Reading a nanobody against the glycine cleavage H protein, one edit at a time

The target is glycine cleavage system H protein from Pentapetalae, a small protein that carries a lipoyl group between the enzymes of glycine breakdown.

Target sequence: MALRLFASRAASRLGISLLPRSYATVVGDLKYTDSHEWVKVEGNSATIGITDHAQEHLGDVVYVELPEEGAAVSQGTAFGAVESVKASSDVNSPISGTVTEVNNEVGDSPGLVNSSPYEKGWIIKVDLSSSDELNSLMDADKYSKFCEEEDAKH

The binder is a nanobody, numbered here straight along its chain rather than by an antibody scheme.

Starting binder: QVQLQESGGGLVQAGGSLRLSCTYSGQGFTIPPVGWFRQAPGKERETVATIQMKSGATQYADAVKGRFTISRDNAKDTVYLEMNSLKPEDTAVYYCASVIKRAGARVQMNWGQGTQVTVSS

The two are predicted to dock like this:
């Protein structure tokens, strides 16, 4: 969050109350989808979750549908779901591969998706079948612009 | 399909106690209720307490921590909400809910009918 990152010096004192609107956090070293999933790649292992923007728009998450270890996932295809008081959302995989870990802590405490979307709220880890698929995903800057444009439609 | 029936609501004076019950039944694949929720007039429905289906782990809204307790009795297919030290701001319709998934459909919340809790000063 570079709190300073965005509060441009020129605007911070005049038209902007302290924290006049809540900006969803975007982490710089991740890749993102237009359906609001993130992926972090470490070697051939990819960790997947939903973004701060997604959890904020969903509200209180009360259930997370988790896949089984060993399941195959495909880029753009749902592997699970997040259910909140207000809405349900599929969780689509940013990449293709085989599920190696499932976050049972999120199954036990779905609210971790809300409170810690990028750390404790991860959903699955995947052994990648193709790193080339990462090239089609958004980086943090592009994703931030996508969210701004999406929110502006309201 | 999955049927949820809340009971135990009513009128109680501030500082009083109530116990809500949510009995669930269904055909085939039934997921037990995931929690209790409430909606006061003019407000959005909010989470009160949740109980994880597998581990039994519980979570509570800050406003009810220390006063409310969620529990489950699998032998009776019932989820409870013990409400103590009730306050007028706890006045709402209380719902239990479960999660269902139909073939070819998204996971959806399945809501009960609700039971009114009114806390008078």

The site followed here includes D60, V61, V62, Y63 and E65 on the target, then A81, E83, S84, V85, A87 and S88, and finally G107 to G111. It mixes greasy side chains (V61, V62, V85), an aromatic ring (Y63) and several acids (D60, E65, E83, D108). The starting binder has no confidently predicted placement on it. Every structure and every outcome below is computed, not measured: binding is judged from modelled complexes and how good their interfaces look. Each variant is built on the running best, which changes only when a variant is predicted to do better.

1. Problem: Is the V99->S variant predicted to bind the target worse? Solution: Yes, worse, so the starting binder remains the running best. V99 sits in CDR3, and the edit swaps a greasy side chain for a small polar one. Neither version has a pose firm enough to assign contacts. Perhaps the loop loses useful hydrophobic surface, but the models cannot show where.

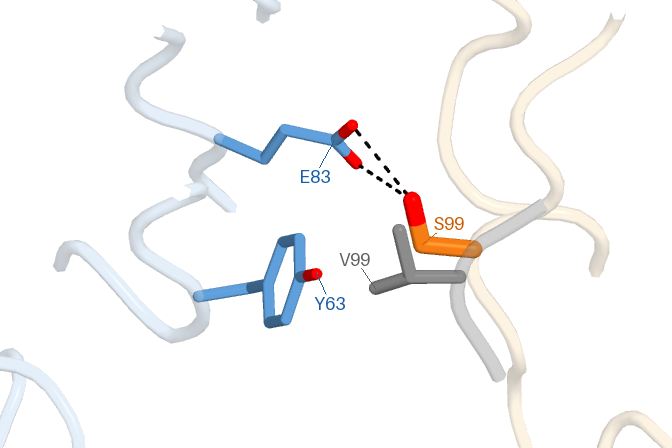
Close-up of V99->S, with the old side chain in gray, the new one in orange and target residues Y63 and E83 in blue. Throughout, dashed lines are the polar contacts of just the one model drawn; the discussion ignores those that don't recur across predictions.

2. Problem: Is this binder improved by R106->F, as far as prediction can tell? Solution: It appears not; predicted binding worsens, and the edit is dropped. R106 is also in CDR3. Phenylalanine brings an aromatic ring but gives up a positive charge, which may matter beside a target site rich in acids. With no reliable placement before or after, that remains a guess.

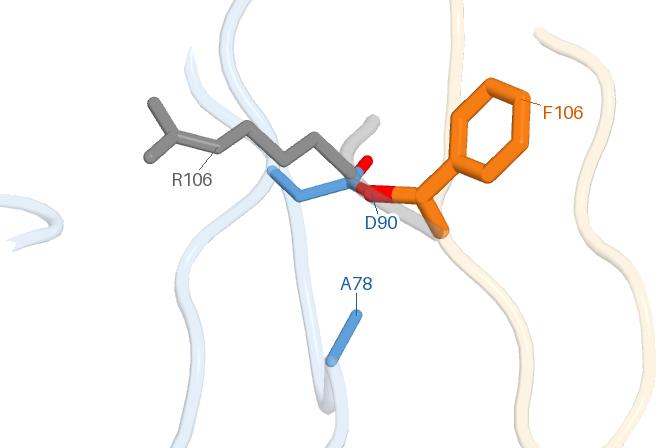
Close-up of R106->F, with the old binder laid onto the new pose and target residues A78 and D90 drawn.

3. Problem: Assess whether R106->P damages predicted binding to the target. Solution: It does; predicted binding suffers, and the running best is unchanged. Proline, like phenylalanine, removes the positive charge at this CDR3 position, so the same tentative explanation fits. Proline also stiffens the backbone. The contacts are too uncertain on both sides of the edit to say more.

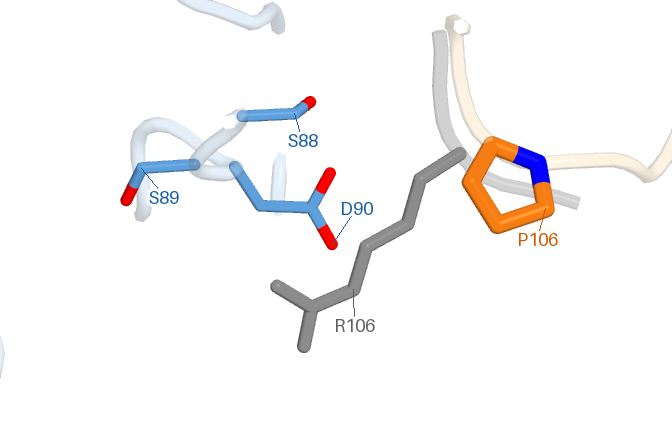
Close-up of R106->P, with target residues S88, S89 and D90 drawn.

4. Problem: Will the target be bound less tightly after Q59->K, according to the models? Solution: Yes, less tightly, by prediction, and Q59 is kept. This CDR2 residue is polar but neutral; lysine is longer and positively charged. A charge might be expected to suit an acidic site, yet it does not help here. The position may favor a neutral side chain, though no trustworthy contact confirms it.

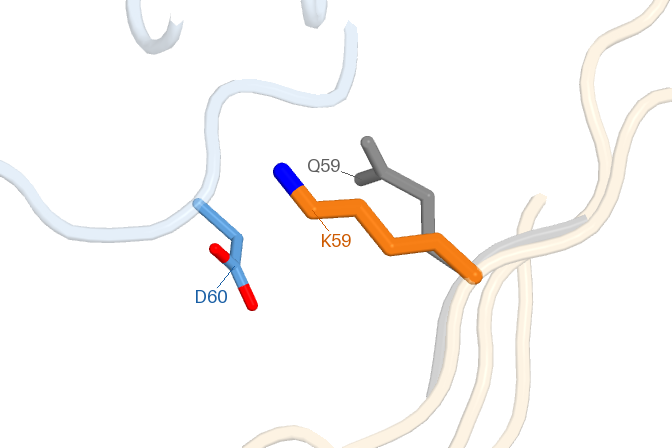
Close-up of Q59->K, with the old binder laid onto the new pose and target residue D60 drawn.

5. Problem: How does V34->N + R106->Q alter the way the binder is predicted to recognise the target? Solution: Predicted recognition worsens, and neither edit is carried forward. V34, in CDR1, goes from greasy to polar, while R106, in CDR3, keeps its polarity but loses its charge. Either loss could contribute. The edits were made together and no dependable contacts are modelled, so the blame cannot be divided.

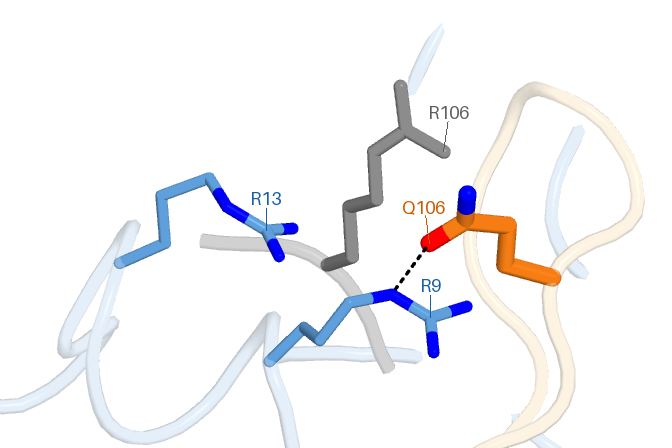
Close-up of the R106->Q part of the variant, with the old binder laid onto the new pose and target residues R9 and R13 drawn.

6. Problem: So if I introduce Q59->L, does predicted binding go down? Solution: Yes, it drops, and the running best keeps Q59. Leucine is close to glutamine in size but cannot hydrogen-bond through its side chain. Taken with the lysine variant, this suggests that CDR2 position 59 prefers a side chain both polar and uncharged. The modelled poses are still too loose to name the partner.

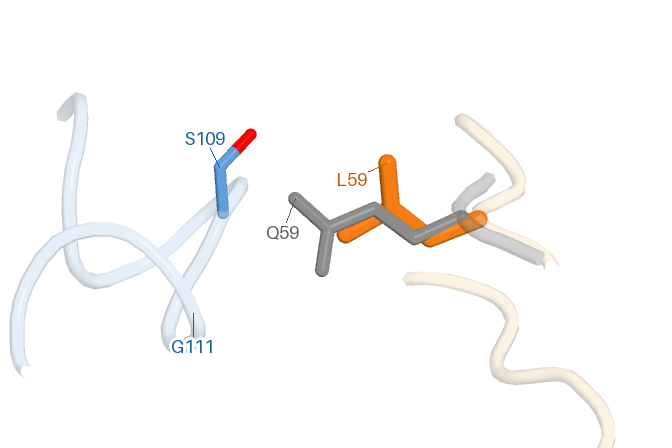
Close-up of Q59->L, with target residues S109 and G111 drawn.

7. Problem: Is the Q52->V variant predicted to bind the target worse? Solution: Yes, worse, so Q52 stays. This is another CDR2 glutamine, and valine is both shorter and unable to hydrogen-bond through its side chain. Losing that polar group is a plausible cost, but neither model places the residue securely against the target.

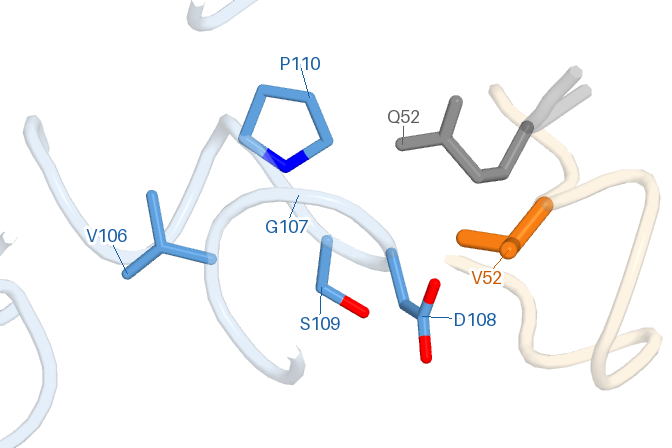
Close-up of Q52->V, with target residues V106, G107, D108, S109 and P110 drawn.

8. Problem: Is this binder improved by Q52->L in the predictions? Solution: It appears not; predicted binding worsens, and the edit is set aside. Leucine restores much of the size that valine lacked, yet the result points the same way. The shared loss is the polar amide, which is therefore the likelier culprit. No settled pose is available to test the idea.

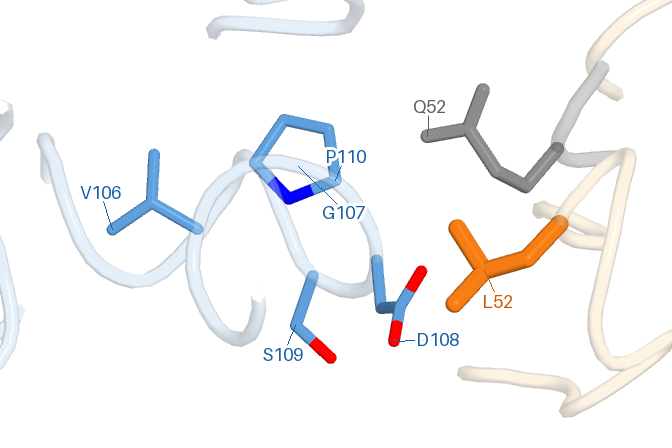
Close-up of Q52->L, with target residues V106, G107, D108, S109 and P110 drawn.

9. Problem: Assess whether K101->R + R102->P damages predicted binding to the target. Solution: It doesn't; predicted binding improves by a large margin, and the pair becomes the running best. Both residues lie in CDR3. Before, neither had a reliable contact; now R101 forms salt bridges with the target's E65 and D90, while P102 makes no lasting contact. Arginine's charge suits those acids, but lysine was charged too, and the pair was never split, so credit stays shared.

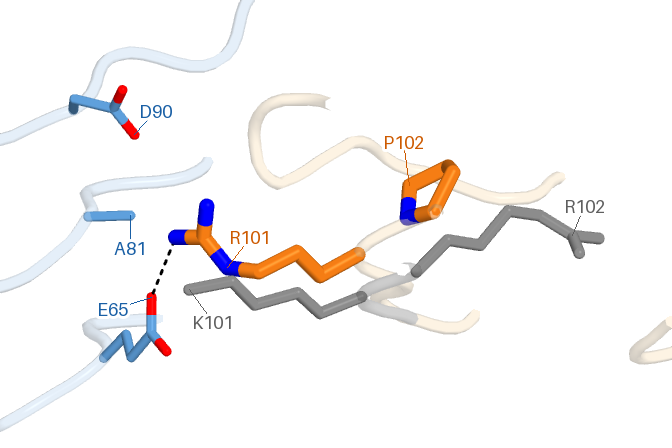
Close-up of K101->R + R102->P, with target residues E65, A81 and D90 drawn.

10. Problem: Will the target be bound less tightly after T50->G + M109->K, according to the models? Solution: Yes, far less tightly, by prediction, and both edits are rejected. In the running best, CDR3's M109 rests against the target's V62, which CDR2's T50 only grazes. The variant loses its confident placement altogether. Putting a charged lysine where methionine met a greasy valine is a likely problem, but glycine's share cannot be separated.

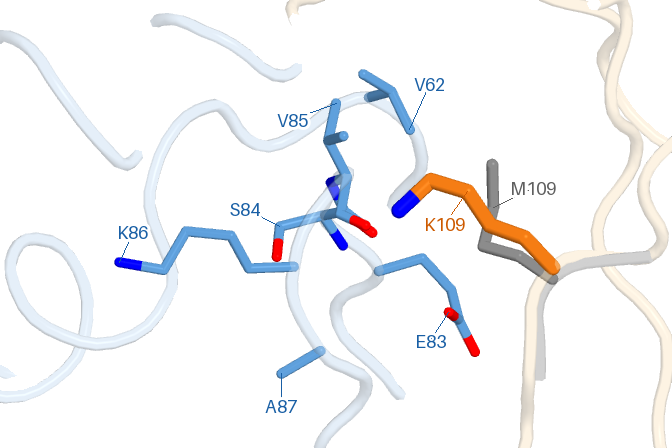
Close-up of the M109->K part of the variant, laid onto the earlier design's pose, with target residues V62, E83, S84, V85, K86 and A87 drawn.

11. Problem: How does V34->I alter the way the binder is predicted to recognise the target? Solution: Predicted recognition improves, and I34 joins the running best. In CDR1, V34 had only a faint contact with the target's Y63; I34 instead sits firmly against V62. CDR2's M53 also gains contact with Y63. The likely reason is simple: a slightly larger greasy side chain covers more of a greasy patch.

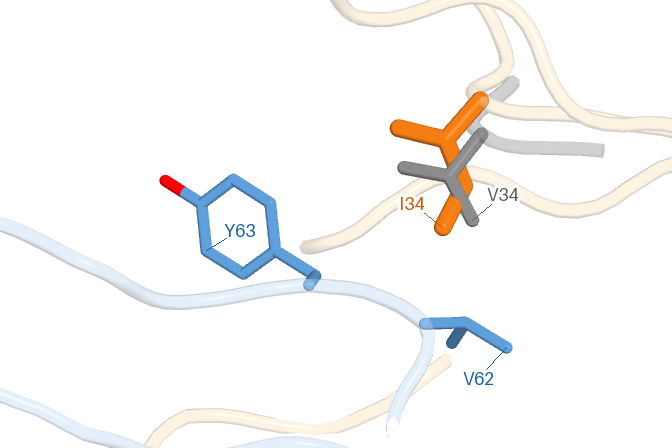
Close-up of V34->I, with target residues V62 and Y63 drawn.

12. Problem: So if I introduce P33->A, does predicted binding go down? Solution: No, it goes up, and A33 is carried forward. P33, in CDR1, had no stable contact; A33 nestles against the target's Y63, as its neighbour P32 now does. T47 gains packing and a hydrogen bond with D60. In exchange, I34 leaves V62, M53 leaves Y63 and Q59 loses its hydrogen bond to S109. Perhaps the smaller alanine lets CDR1 settle differently on the tyrosine.

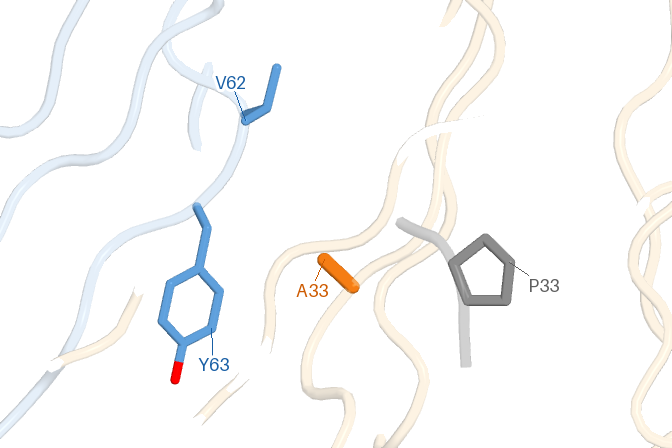
Close-up of P33->A, with the old binder laid onto the new pose and target residues V62 and Y63 drawn.

13. Problem: Is the S55->D variant predicted to bind the target worse? Solution: Yes, worse, so S55 is retained. In CDR2, S55 hydrogen-bonds to the target's D108. Aspartate puts a second negative charge close to that acid, and the two probably repel each other.

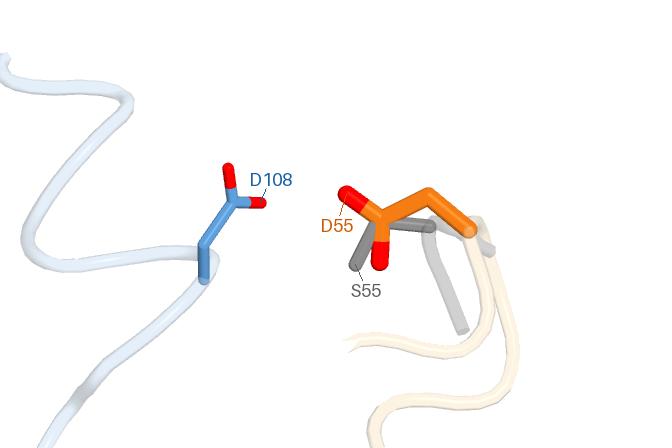
Close-up of S55->D, with target residue D108 drawn.

14. Problem: Is this binder improved by V107->K in the predictions? Solution: It appears so, and K107 enters the running best. In CDR3, V107 lay against the target's Y63; K107 instead pairs backbone to backbone with S88. Elsewhere, V99 gains contact with E83 and R101 gains a salt bridge to it, while R101's hydrogen bond to Y63 and R106's salt bridge with D90 disappear. The added charge may suit this acidic surface, but the new backbone bond does not itself use lysine's side chain.

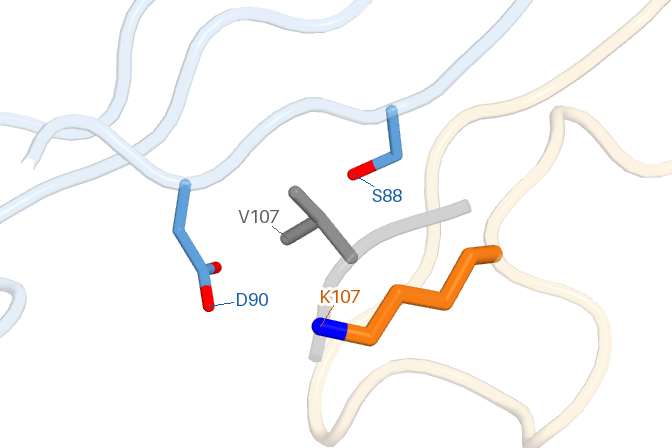
Close-up of V107->K, with the old binder laid onto the new pose and target residues S88 and D90 drawn.

15. Problem: Assess whether P32->I damages predicted binding to the target. Solution: It does; predicted binding suffers badly, and P32 is kept. Both side chains touch the target's Y63, so this CDR1 contact alone explains nothing. Around it, A33 loses Y63, R101 loses E83 and K107 loses its backbone pairing with S88. K107 does gain packing on Y63 and a salt bridge with E65, and T47's backbone gains a hydrogen bond to D60. The losses may outweigh the gains, but the contacts do not fully account for so large a drop.

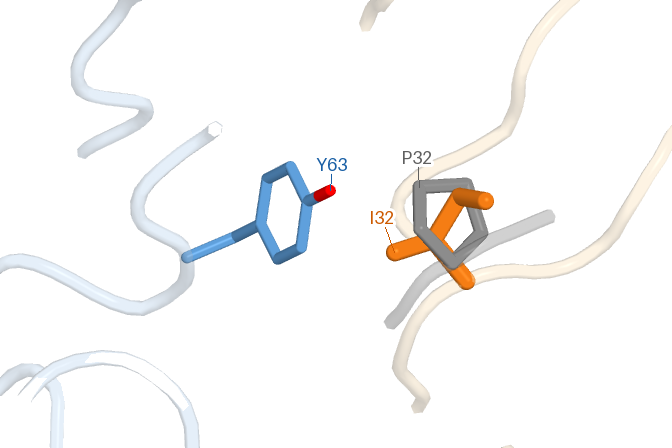
Close-up of P32->I, with target residue Y63 drawn.

The overall best is therefore the V107->K variant, which carries V34->I, P33->A, K101->R, R102->P and V107->K. It is predicted to bind far better than the starting binder, through a confidently modelled interface.

Final binder: QVQLQESGGGLVQAGGSLRLSCTYSGQGFTIPAIGWFRQAPGKERETVATIQMKSGATQYADAVKGRFTISRDNAKDTVYLEMNSLKPEDTAVYYCASVIRPAGARKQMNWGQGTQVTVSS

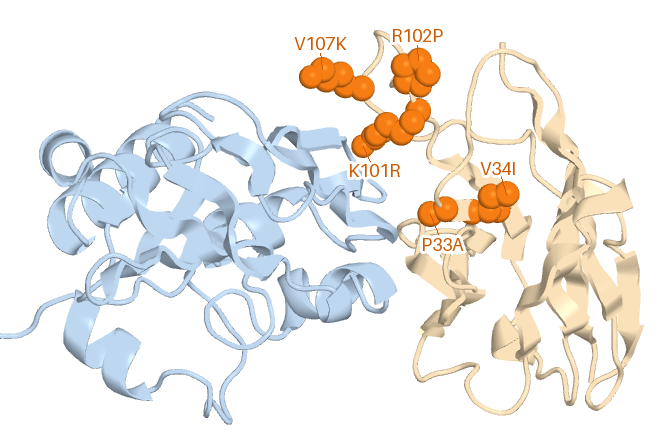
The whole final complex, with the target in pale blue, the binder in pale orange and the side chains that differ from the start as orange spheres.

What does this target want from a binder? The predictions favor a compact CDR1 against Y63, with proline at 32 and alanine at 33. They favor greasy contact with V62, where M109 sits alongside T50 and framework F37; F37 and W111 also cover V85. A charge at 109 looks risky, though it was tested only together with T50->G. Isoleucine at 34 helped when introduced, but its direct contact is absent from the final model.

CDR2 should stay polar and uncharged where tested. Q52 hydrogen-bonds to the backbone of V62 and packs on D108 and P110; Q59 hydrogen-bonds to the backbone of G111 and packs on S109. Greasy replacements at either position are disfavored, as is lysine at 59. S55 suits D108, and an acid there is best avoided.

In CDR3, positive charge fits the acids: R101 bridges E65 and E83, although its benefit was never separated from that of P102. Lysine is favored over valine at 107, and V99 should stay greasy, touching Y63 and E83. R106 is less clear: replacing it was unfavorable in every early variant, yet it has no listed contact in the final model, so keeping it is the cautious choice.